Biochemist: The starting design is an antibody Fv against a DUF2634 domain-containing protein from Ruminiclostridium.

Target: MEIEDFVLDDHYYETEAEGVLVKIHKDSMNQNTVAYANKILDLYFYKKPEIIEYILNYCVLDFYEGNYNRDEILERLKEADIEIVNDRWGCLSWKKHDLDEHIIQVEFNDEMQLSYVSIES

Starting Fv: VH: EVQLVESGGGLVKPGGSLKLSCAASGFKYKNGEQSWVRQSPEKRLEWVATIVGYGGDIYYPDSVKGRFTISRDNAKNTLYLQMSSLRSDDTAIYYCTRRDQIGKIDQYWGQGTILTVSS VL: DIVVTQSPKFMSTSAGDRVSITCKARQDIRPHMNWYQQKPGQSPKLLIYRASNRYTGVPDRFTGSGSGTDFTLTISSVQSEDVADYFCQQGNLYTQTFGAGTKLELK

Predicted complex (target, then binder):
């Protein structure tokens, strides 16, 4: 992704890369955050099975207990959106999944180290 | 109504062992972020263990690593802290805590159980 | 373990005054600073989470600010029920470190 690929939409510069919506906070947009976004996109695809296991383990299996089992969740989850807060951290969000109306989120840092899984309305 | 109730505190000699329990009730979800935090007689707060998630990832500070073991029994809704090689500076009120980040943040503290390590 | 330095240790003030308590983390903890109030004989109660969000039921005179390493709790108009100990707590990456605490008293 190059900086000119991003289009401002409200509070975010947005583009789609490799089927993933990538958003950068407009106040943080520069060449450094674009470089960080490219790194994060590569790490997302490289670590995707590990990332999905992390969110399932933290709260997603517990939240959907009685409605969906593990295989049903995996089938319905779809791709995450990538939100870049600055050149040091951001958030993965599953909004367009086929489970329900909730938003599944997890934070990441420079090394795609995950923390703070949440399920939002 | 959500409750966390600690038990198992008491008087122990240095080098001794003790197991604390925390009974949880009223929680919808079993596997939030569950922790033990202690408060010294001087009122200093110190985190001592966390277990989080369905798979039970565990974290300790260096001060208790190798001496304390956090565990849980989801069938009994109970959190445990197994303590060994106890020292006088382990004397504290031990709180169990829980944080859920489903919907909005909910955080809970028990009332604490007292451990005294003394000759 | 991420060291957190809280100041001041003690504060004596008058009702209606604006007061501020600061915490500095040795490393970047993003917005993951929490603030607690503790009254005698009680467990700590959450006031502010993720630097600036008021917990349910917390009066709007309590505000949190900061990110990265420097964080502040402000009480815009101290009330008599605000006499308590206050603690900051970093919670980055599932580890926790508490500040040493601040005792707030009224004159």
């Amino acid at each position: 992704m190059e900086i000119e690929d991003f289009v401002l939409d409200d509070h975010y510069y947005e583009t789609e890369a490799e089927g993933v919506l990538v958003k950068i906070h407009k106040d943080s947009m520069n060449q450094n955050t674009v470089a960080y976004a490219n790194k994060i996109l590569d790490l997302y695809f490289y670590k995707k099975p590990e990332i999905i296991e992390y969110i399932l383990n933290y709260c997603v299996l517990d939240f959907y207990e009685g409605n969906y089992n593990r295989d049903e969740i995996l089938e319905r989850l779809k791709e995450a959106d990538i939100e870049i807060v600055n050149d040091r951290w951001g958030c993965l969000s599953w909004k367009k999944h086929d489970l329900d109306e909730h938003i599944i989120q997890v934070e990441f840092n420079d090394e795609m180290q995950l923390s703070y899984v949440s399920i939002e309305s | 109504e959500v409750q966390l109730v600690e038990s198992g505190g008491g008087l122990v000699k240095p080098g001794g062992s003790l197991k604390l329990s925390c009974a949880a009730s009223g929680f919808k979800y079993k596997n939030g972020e569950q922790s033990w935090v202690r408060q010294s007689p001087e009122k200093r707060l110190e985190w001592v263990a966390t277990i989080v998630g369905y798979g039970g990832d565990i974290y300790y500070p260096d001060s208790v690593k190798g001496r304390f073991t956090i565990s849980r029994d989801n069938a009994k809704n109970t959190l445990y802290l197994q303590m060994s090689s106890l020292r006088s500076d382990d004397t504290a009120i031990y709180y169990c805590t829980r944080r859920d980040q489903i919907g909005k943040i909910d955080q809970y503290w028990g009332q604490g159980t007292i451990l005294t390590v003394s000759s | 373990d991420i060291v957190v330095t809280q100041s001041p240790k003690f504060m004596s003030t008058s009702a209606g005054d604006r007061v501020s308590i600061t915490c500095k983390a040795r490393q970047d903890i993003r917005p993951h600073m929490n603030w607690y109030q503790q009254k005698p004989g009680q467990s700590p109660k959450l006031l502010i989470y993720r630097a600036s969000n008021r917990y349910t039921g917390v009066p709007d005179r309590f505000t949190g600010s900061g990110s990265g390493t420097d964080f502040t709790l402000t009480i815009s108009s101290v009330q008599s029920e605000d006499v308590a100990d206050y603690f900051c707590q970093q919670g980055n990456l599932y580890t926790q470190t508490f500040g040493a605490g601040t005792k707030l008293e009224l004159k």

How does it sit?

Structural biologist: Numbering each chain sequentially, CDR-H1 and CDR-H2 meet the target's helical surface around Asn57, Tyr58, Asp62 and Phe63. CDR-H3 pairs backbone to backbone with target Ile119, and the light chain covers the strands bearing target Trp89, Glu107 and Tyr116. Every structure and outcome here comes from computation, not from an assay.

Biochemist: Is light-chain Y94H likely to make it stickier?

Structural biologist: No, likely unchanged, so the start remains the incumbent. This CDR-L3 residue still packs against target Tyr58, but trades contacts with target Ser115 and Tyr116 for a hydrogen bond to target Tyr54, apparently an even exchange.

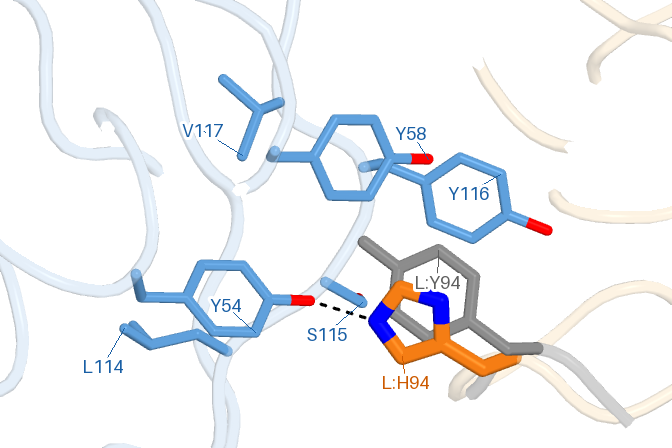
Light-chain Y94H near target Tyr54, Tyr58 and Tyr116, with the old side chain gray, the new one orange and target residues blue. Dashes in these pictures mark polar contacts in a single prediction; a bond that most other predictions lack is treated as absent in the text.

Biochemist: Is heavy-chain N31Y + light-chain L93W + Y94H a better binder than the incumbent?

Structural biologist: Yes, it is predicted to be better, and all three mutations carry forward. Light-chain Leu93 reached only target Gln113, whereas tryptophan spreads across target Glu107 to Asn109 and Gln113 to Ser115. In CDR-H1, Tyr31 replaces a side-chain hydrogen bond to target Asp62 with packing. The broad indole is a plausible contributor, though its effect isn't isolated.

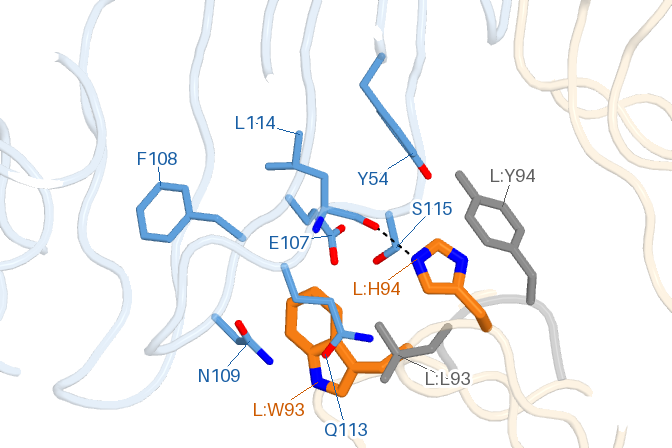
Light-chain L93W + Y94H with target Tyr54, Phe108, Gln113 and Ser115.

Biochemist: Would heavy-chain D100L bind less well than the incumbent?

Structural biologist: No, it is predicted to bind far better, and becomes the incumbent. The CDR-H3 aspartate made no consistent contact, while leucine nestles against target Tyr58 and Cys59. That patch presumably suits a hydrocarbon better than a charge that is costly to bury. Heavy-chain Gly32 also gains a backbone hydrogen bond with target Tyr58.

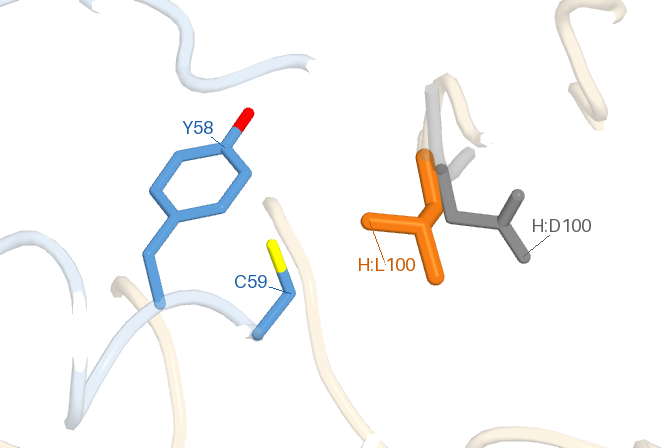
Heavy-chain D100L beside target Tyr58 and Cys59.

Biochemist: Would ordering heavy-chain G32V + light-chain G91T + W93I give me a better binder?

Structural biologist: No, the prediction is a far worse one. Heavy-chain Val32 loses that bond with target Tyr58, and light-chain Ile93 reduces tryptophan's wide footprint to target Gln113. Light-chain Thr91 adds hydrogen bonds to target Tyr116, apparently too little compensation.

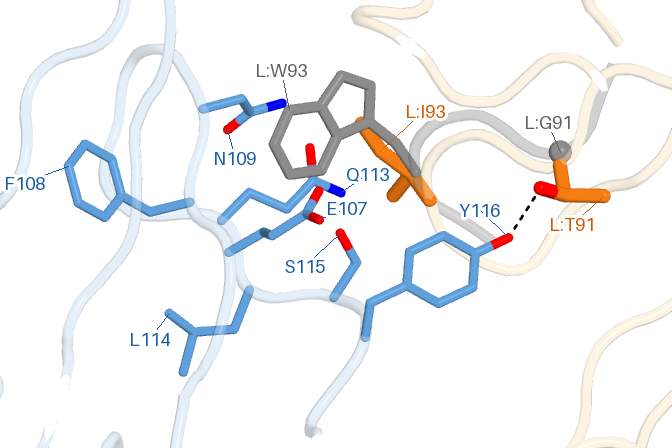
Light-chain W93I + G91T with target Phe108, Gln113 and Tyr116.

Biochemist: Does light-chain G91S cost us any binding?

Structural biologist: No, predicted binding holds, and the incumbent stays. Glycine only grazed target Tyr116, and serine hydrogen-bonds to it. Such bonds may gain little when they merely replace bonds to water.

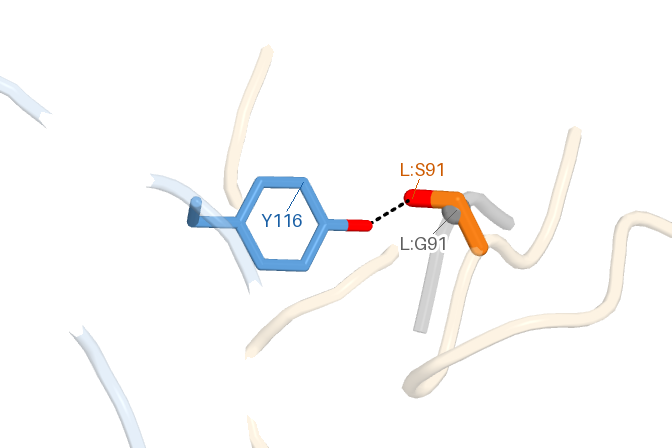
Light-chain G91S beside target Tyr116.

Biochemist: Is heavy-chain Y54R + G56S + Q107Y likely to be stickier?

Structural biologist: Yes, likely stickier, and it is the new incumbent. In CDR-H2, Arg54 keeps the packing and backbone pairing with target Asn57 but drops a hydrogen bond to target Glu53. Heavy-chain Ser56 just brushes target Asn57, as glycine did, and CDR-H3 position 107 has no steady contact either way. Arginine might suit this acidic target, but the contacts don't explain the gain.

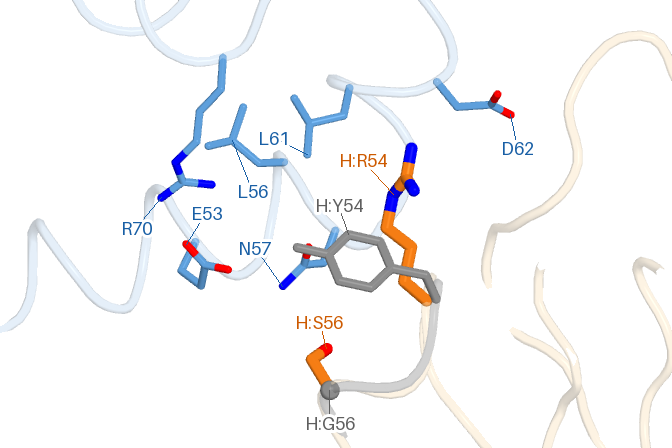
Heavy-chain Y54R + G56S near target Glu53, Asn57 and Asp62.

Biochemist: Is heavy-chain Y31F + Y107F + light-chain H94L the better binder?

Structural biologist: No, they are on par in the prediction, so we keep the incumbent. Heavy-chain Phe31 still rests on target Asp62, light-chain Leu94 meets target Gln113 as histidine now does, and heavy-chain Phe107 has no steady contact. The two hydroxyls and the imidazole seem dispensable here.

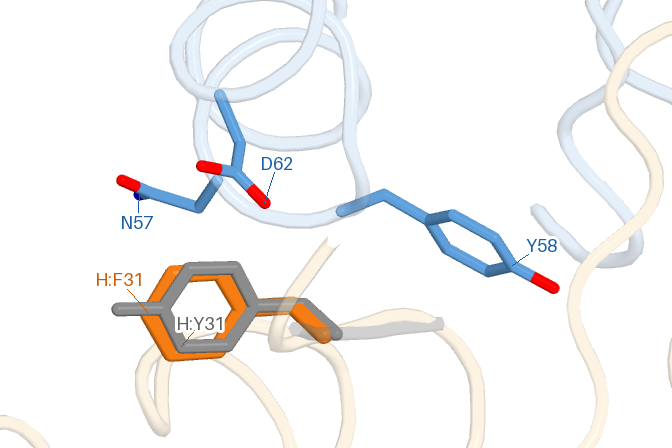
Heavy-chain Y31F near target Asn57, Tyr58 and Asp62.

Biochemist: Would heavy-chain V52F + R99I + light-chain W93Y bind less well?

Structural biologist: Yes, far less well in the model. Heavy-chain Phe52 keeps target Tyr58 but loses target Tyr54, heavy-chain Ile99 gives up arginine's packing on target Tyr116, and light-chain Tyr93 leaves target Trp89 and Glu107 while reaching Gln113 to Ser115. Heavy-chain Leu100 also comes off target Tyr58 and Cys59, which may matter most.

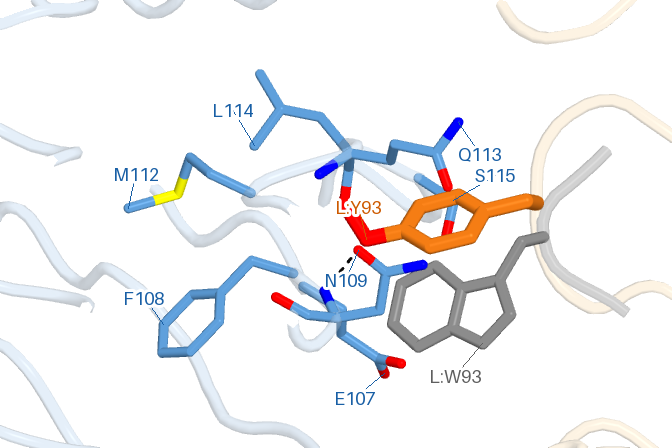
Light-chain W93Y with target Phe108, Asn109 and Gln113 to Ser115.

Biochemist: Would ordering heavy-chain E33G get me a better binder?

Structural biologist: No, a worse one is expected. The CDR-H1 glutamate lay against target Tyr116, and glycine has no side chain to do so. Light-chain Arg30 also loses its bonds to target Glu107 and Ser115, although light-chain Arg50 takes over the salt bridge. The glutamate probably helps seat the interface.

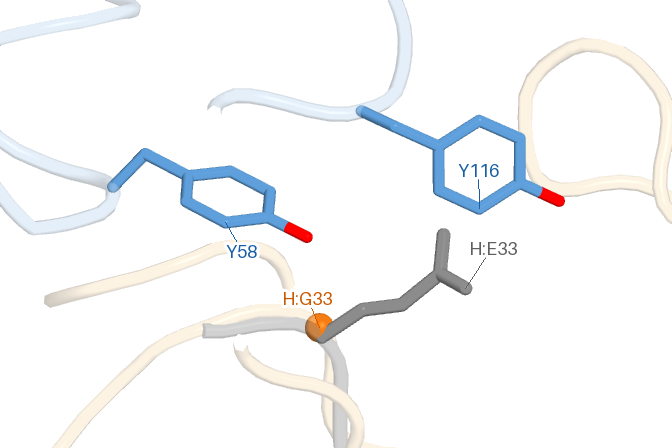
Heavy-chain E33G near target Tyr58 and Tyr116.

Biochemist: Does heavy-chain G32V + R54S + I102Y cost us anything?

Structural biologist: Yes, much predicted binding is lost. The pose shifts, heavy-chain Val32 and Ser54 lose the backbone bonds to target Tyr58 and Asn57, and heavy-chain Tyr29 and Lys30 release target Asp62. In CDR-H3, Tyr102 retains isoleucine's partners, target Phe63 and Ile119. Both G32V mutants fare badly, hinting that valine doesn't fit, but neither isolates it.

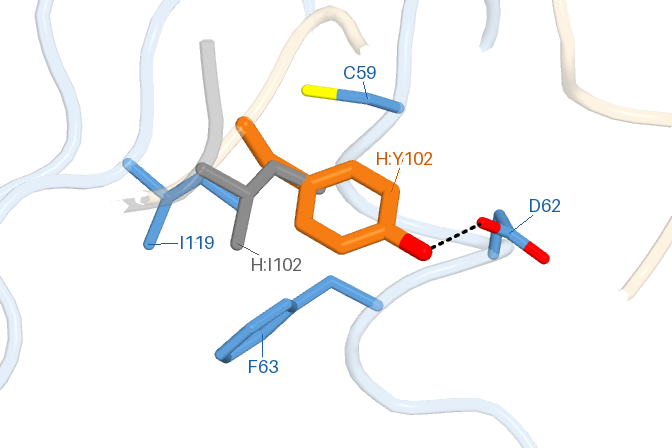
Heavy-chain I102Y with target Phe63 and Ile119.

Biochemist: Is heavy-chain Y29V + Y31F + light-chain I29L likely to be stickier?

Structural biologist: No, likely far less sticky. Heavy-chain Tyr29 covered target Asp62 and Phe63, valine holds neither, and neighbouring Lys30 loses its backbone bond to that aspartate. Heavy-chain Phe31 extends to target Tyr58 and Leu61, while light-chain position 29 stays off the target. Since Y31F was tolerated earlier, I suspect the missing Tyr29 ring.

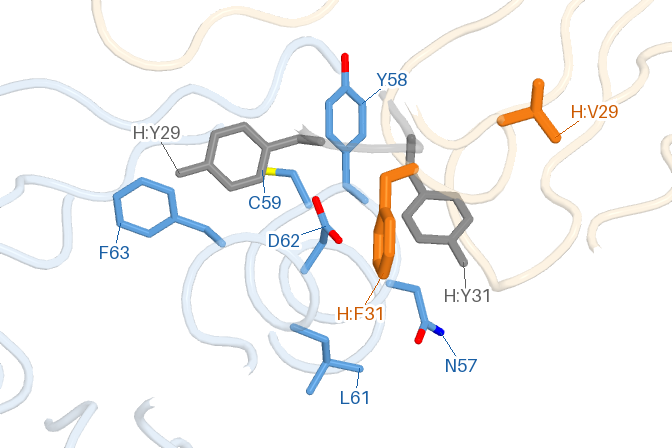
Heavy-chain Y31F + Y29V near target Tyr58, Leu61, Asp62 and Phe63.

Biochemist: Is heavy-chain Y31Q + light-chain R30K + W93Y better than the incumbent?

Structural biologist: No, it is modelled as a poorer binder. In CDR-L1, Lys30 still lies on target Trp89 but lacks arginine's salt bridge to target Glu107 and hydrogen bond to target Ser115, perhaps because those need the branched guanidinium. Light-chain Tyr93 again leaves target Trp89, while heavy-chain Gln31 stays on target Asp62. Their contributions can't be separated.

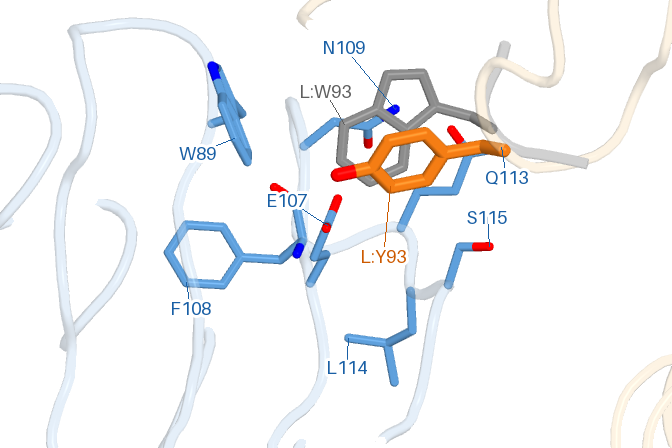
Light-chain W93Y with target Trp89, Glu107 and Phe108.

Biochemist: Would light-chain I29V bind less well?

Structural biologist: No, about as well by prediction, so the incumbent stands. Neither side chain at this CDR-L1 position makes steady target contact, which probably explains why losing one carbon matters little.

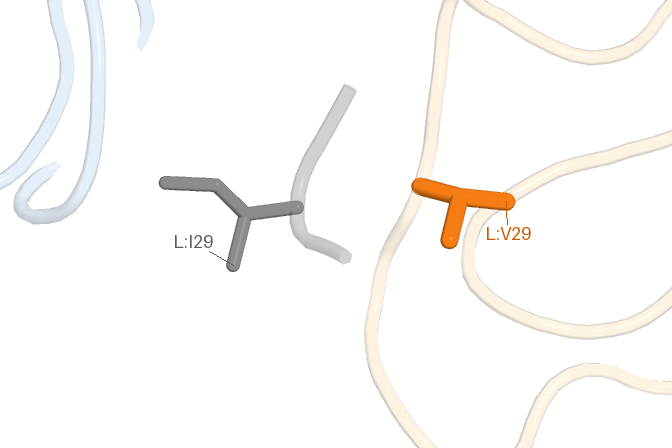
Light-chain I29V, with the old binder laid onto the new pose and no target residue close enough to draw.

Biochemist: Would ordering heavy-chain E33D + G53D + R54P give me a better binder?

Structural biologist: No, a far worse one is predicted. The mutant has no reliable placement, so its contacts are unknown. Heavy-chain Glu33 met target Tyr116, Gly53 skimmed target Asn57 and Tyr58, and Arg54 paired with target Asn57. Aspartate may crowd the glycine's space, and proline has no backbone NH to donate, but these are guesses.

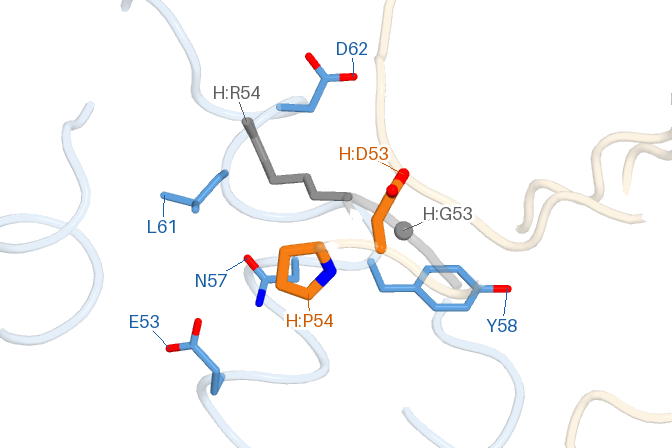
Heavy-chain R54P + G53D, laid onto the earlier design's pose, near target Asn57 and Tyr58.

Biochemist: Does heavy-chain V52L + I102W + light-chain P31I cost us binding?

Structural biologist: Yes, the computed loss is large. Heavy-chain Leu52 keeps target Tyr54 and Tyr58, and heavy-chain Trp102 keeps target Phe63 and Ile119, yet heavy-chain Leu100 loses target Tyr58 and Cys59. The added bulk may push it away. Light-chain Ile31 also drops proline's contact with target Trp89.

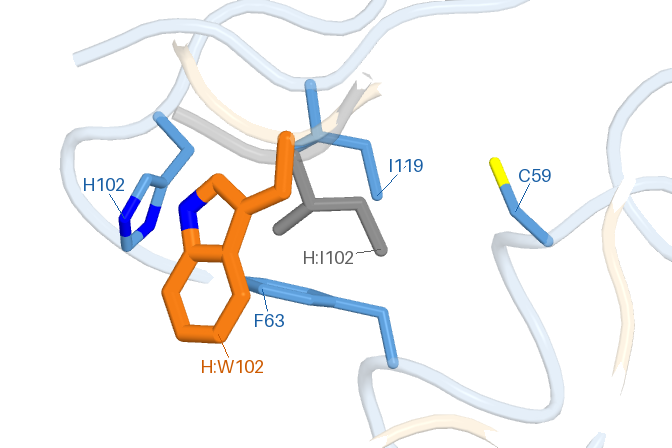
Heavy-chain I102W near target Cys59, Phe63 and Ile119.

Biochemist: Which design is best overall?

Structural biologist: The one carrying heavy-chain N31Y + Y54R + G56S + D100L + Q107Y and light-chain L93W + Y94H. It is predicted to bind far better than the start, with a confidently modelled interface.

Final Fv: VH: EVQLVESGGGLVKPGGSLKLSCAASGFKYKYGEQSWVRQSPEKRLEWVATIVGRGSDIYYPDSVKGRFTISRDNAKNTLYLQMSSLRSDDTAIYYCTRRLQIGKIDYYWGQGTILTVSS VL: DIVVTQSPKFMSTSAGDRVSITCKARQDIRPHMNWYQQKPGQSPKLLIYRASNRYTGVPDRFTGSGSGTDFTLTISSVQSEDVADYFCQQGNWHTQTFGAGTKLELK

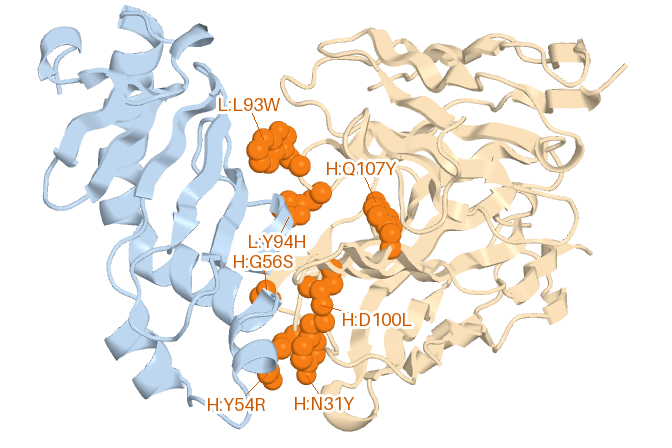
The final complex, with the target pale blue, the binder pale orange and side chains that differ from the start as orange spheres.

Biochemist: What does this target want from a binder?

Structural biologist: Most clearly, the predictions favor a hydrophobic side chain, leucine, at heavy-chain 100 against target Tyr58 and Cys59, and keeping heavy-chain Glu33 on target Tyr116. With less certainty, since the mutations came in groups, they favor an aromatic at heavy-chain 29 over target Phe63, light-chain Trp93 across target Trp89 and Glu107 to Asn109, and light-chain Arg30 paired with target Glu107. They also favor preserving backbone bonds from heavy-chain Gly32, Arg54 and CDR-H3 to target Tyr58, Asn57 and Ile119. Light-chain 29, 91 and 94 tolerate the modest changes seen here. They disfavor mutants that shrink the anchoring side chains, replace heavy-chain Gly32 or Gly53, or enlarge heavy-chain Val52 or Ile102.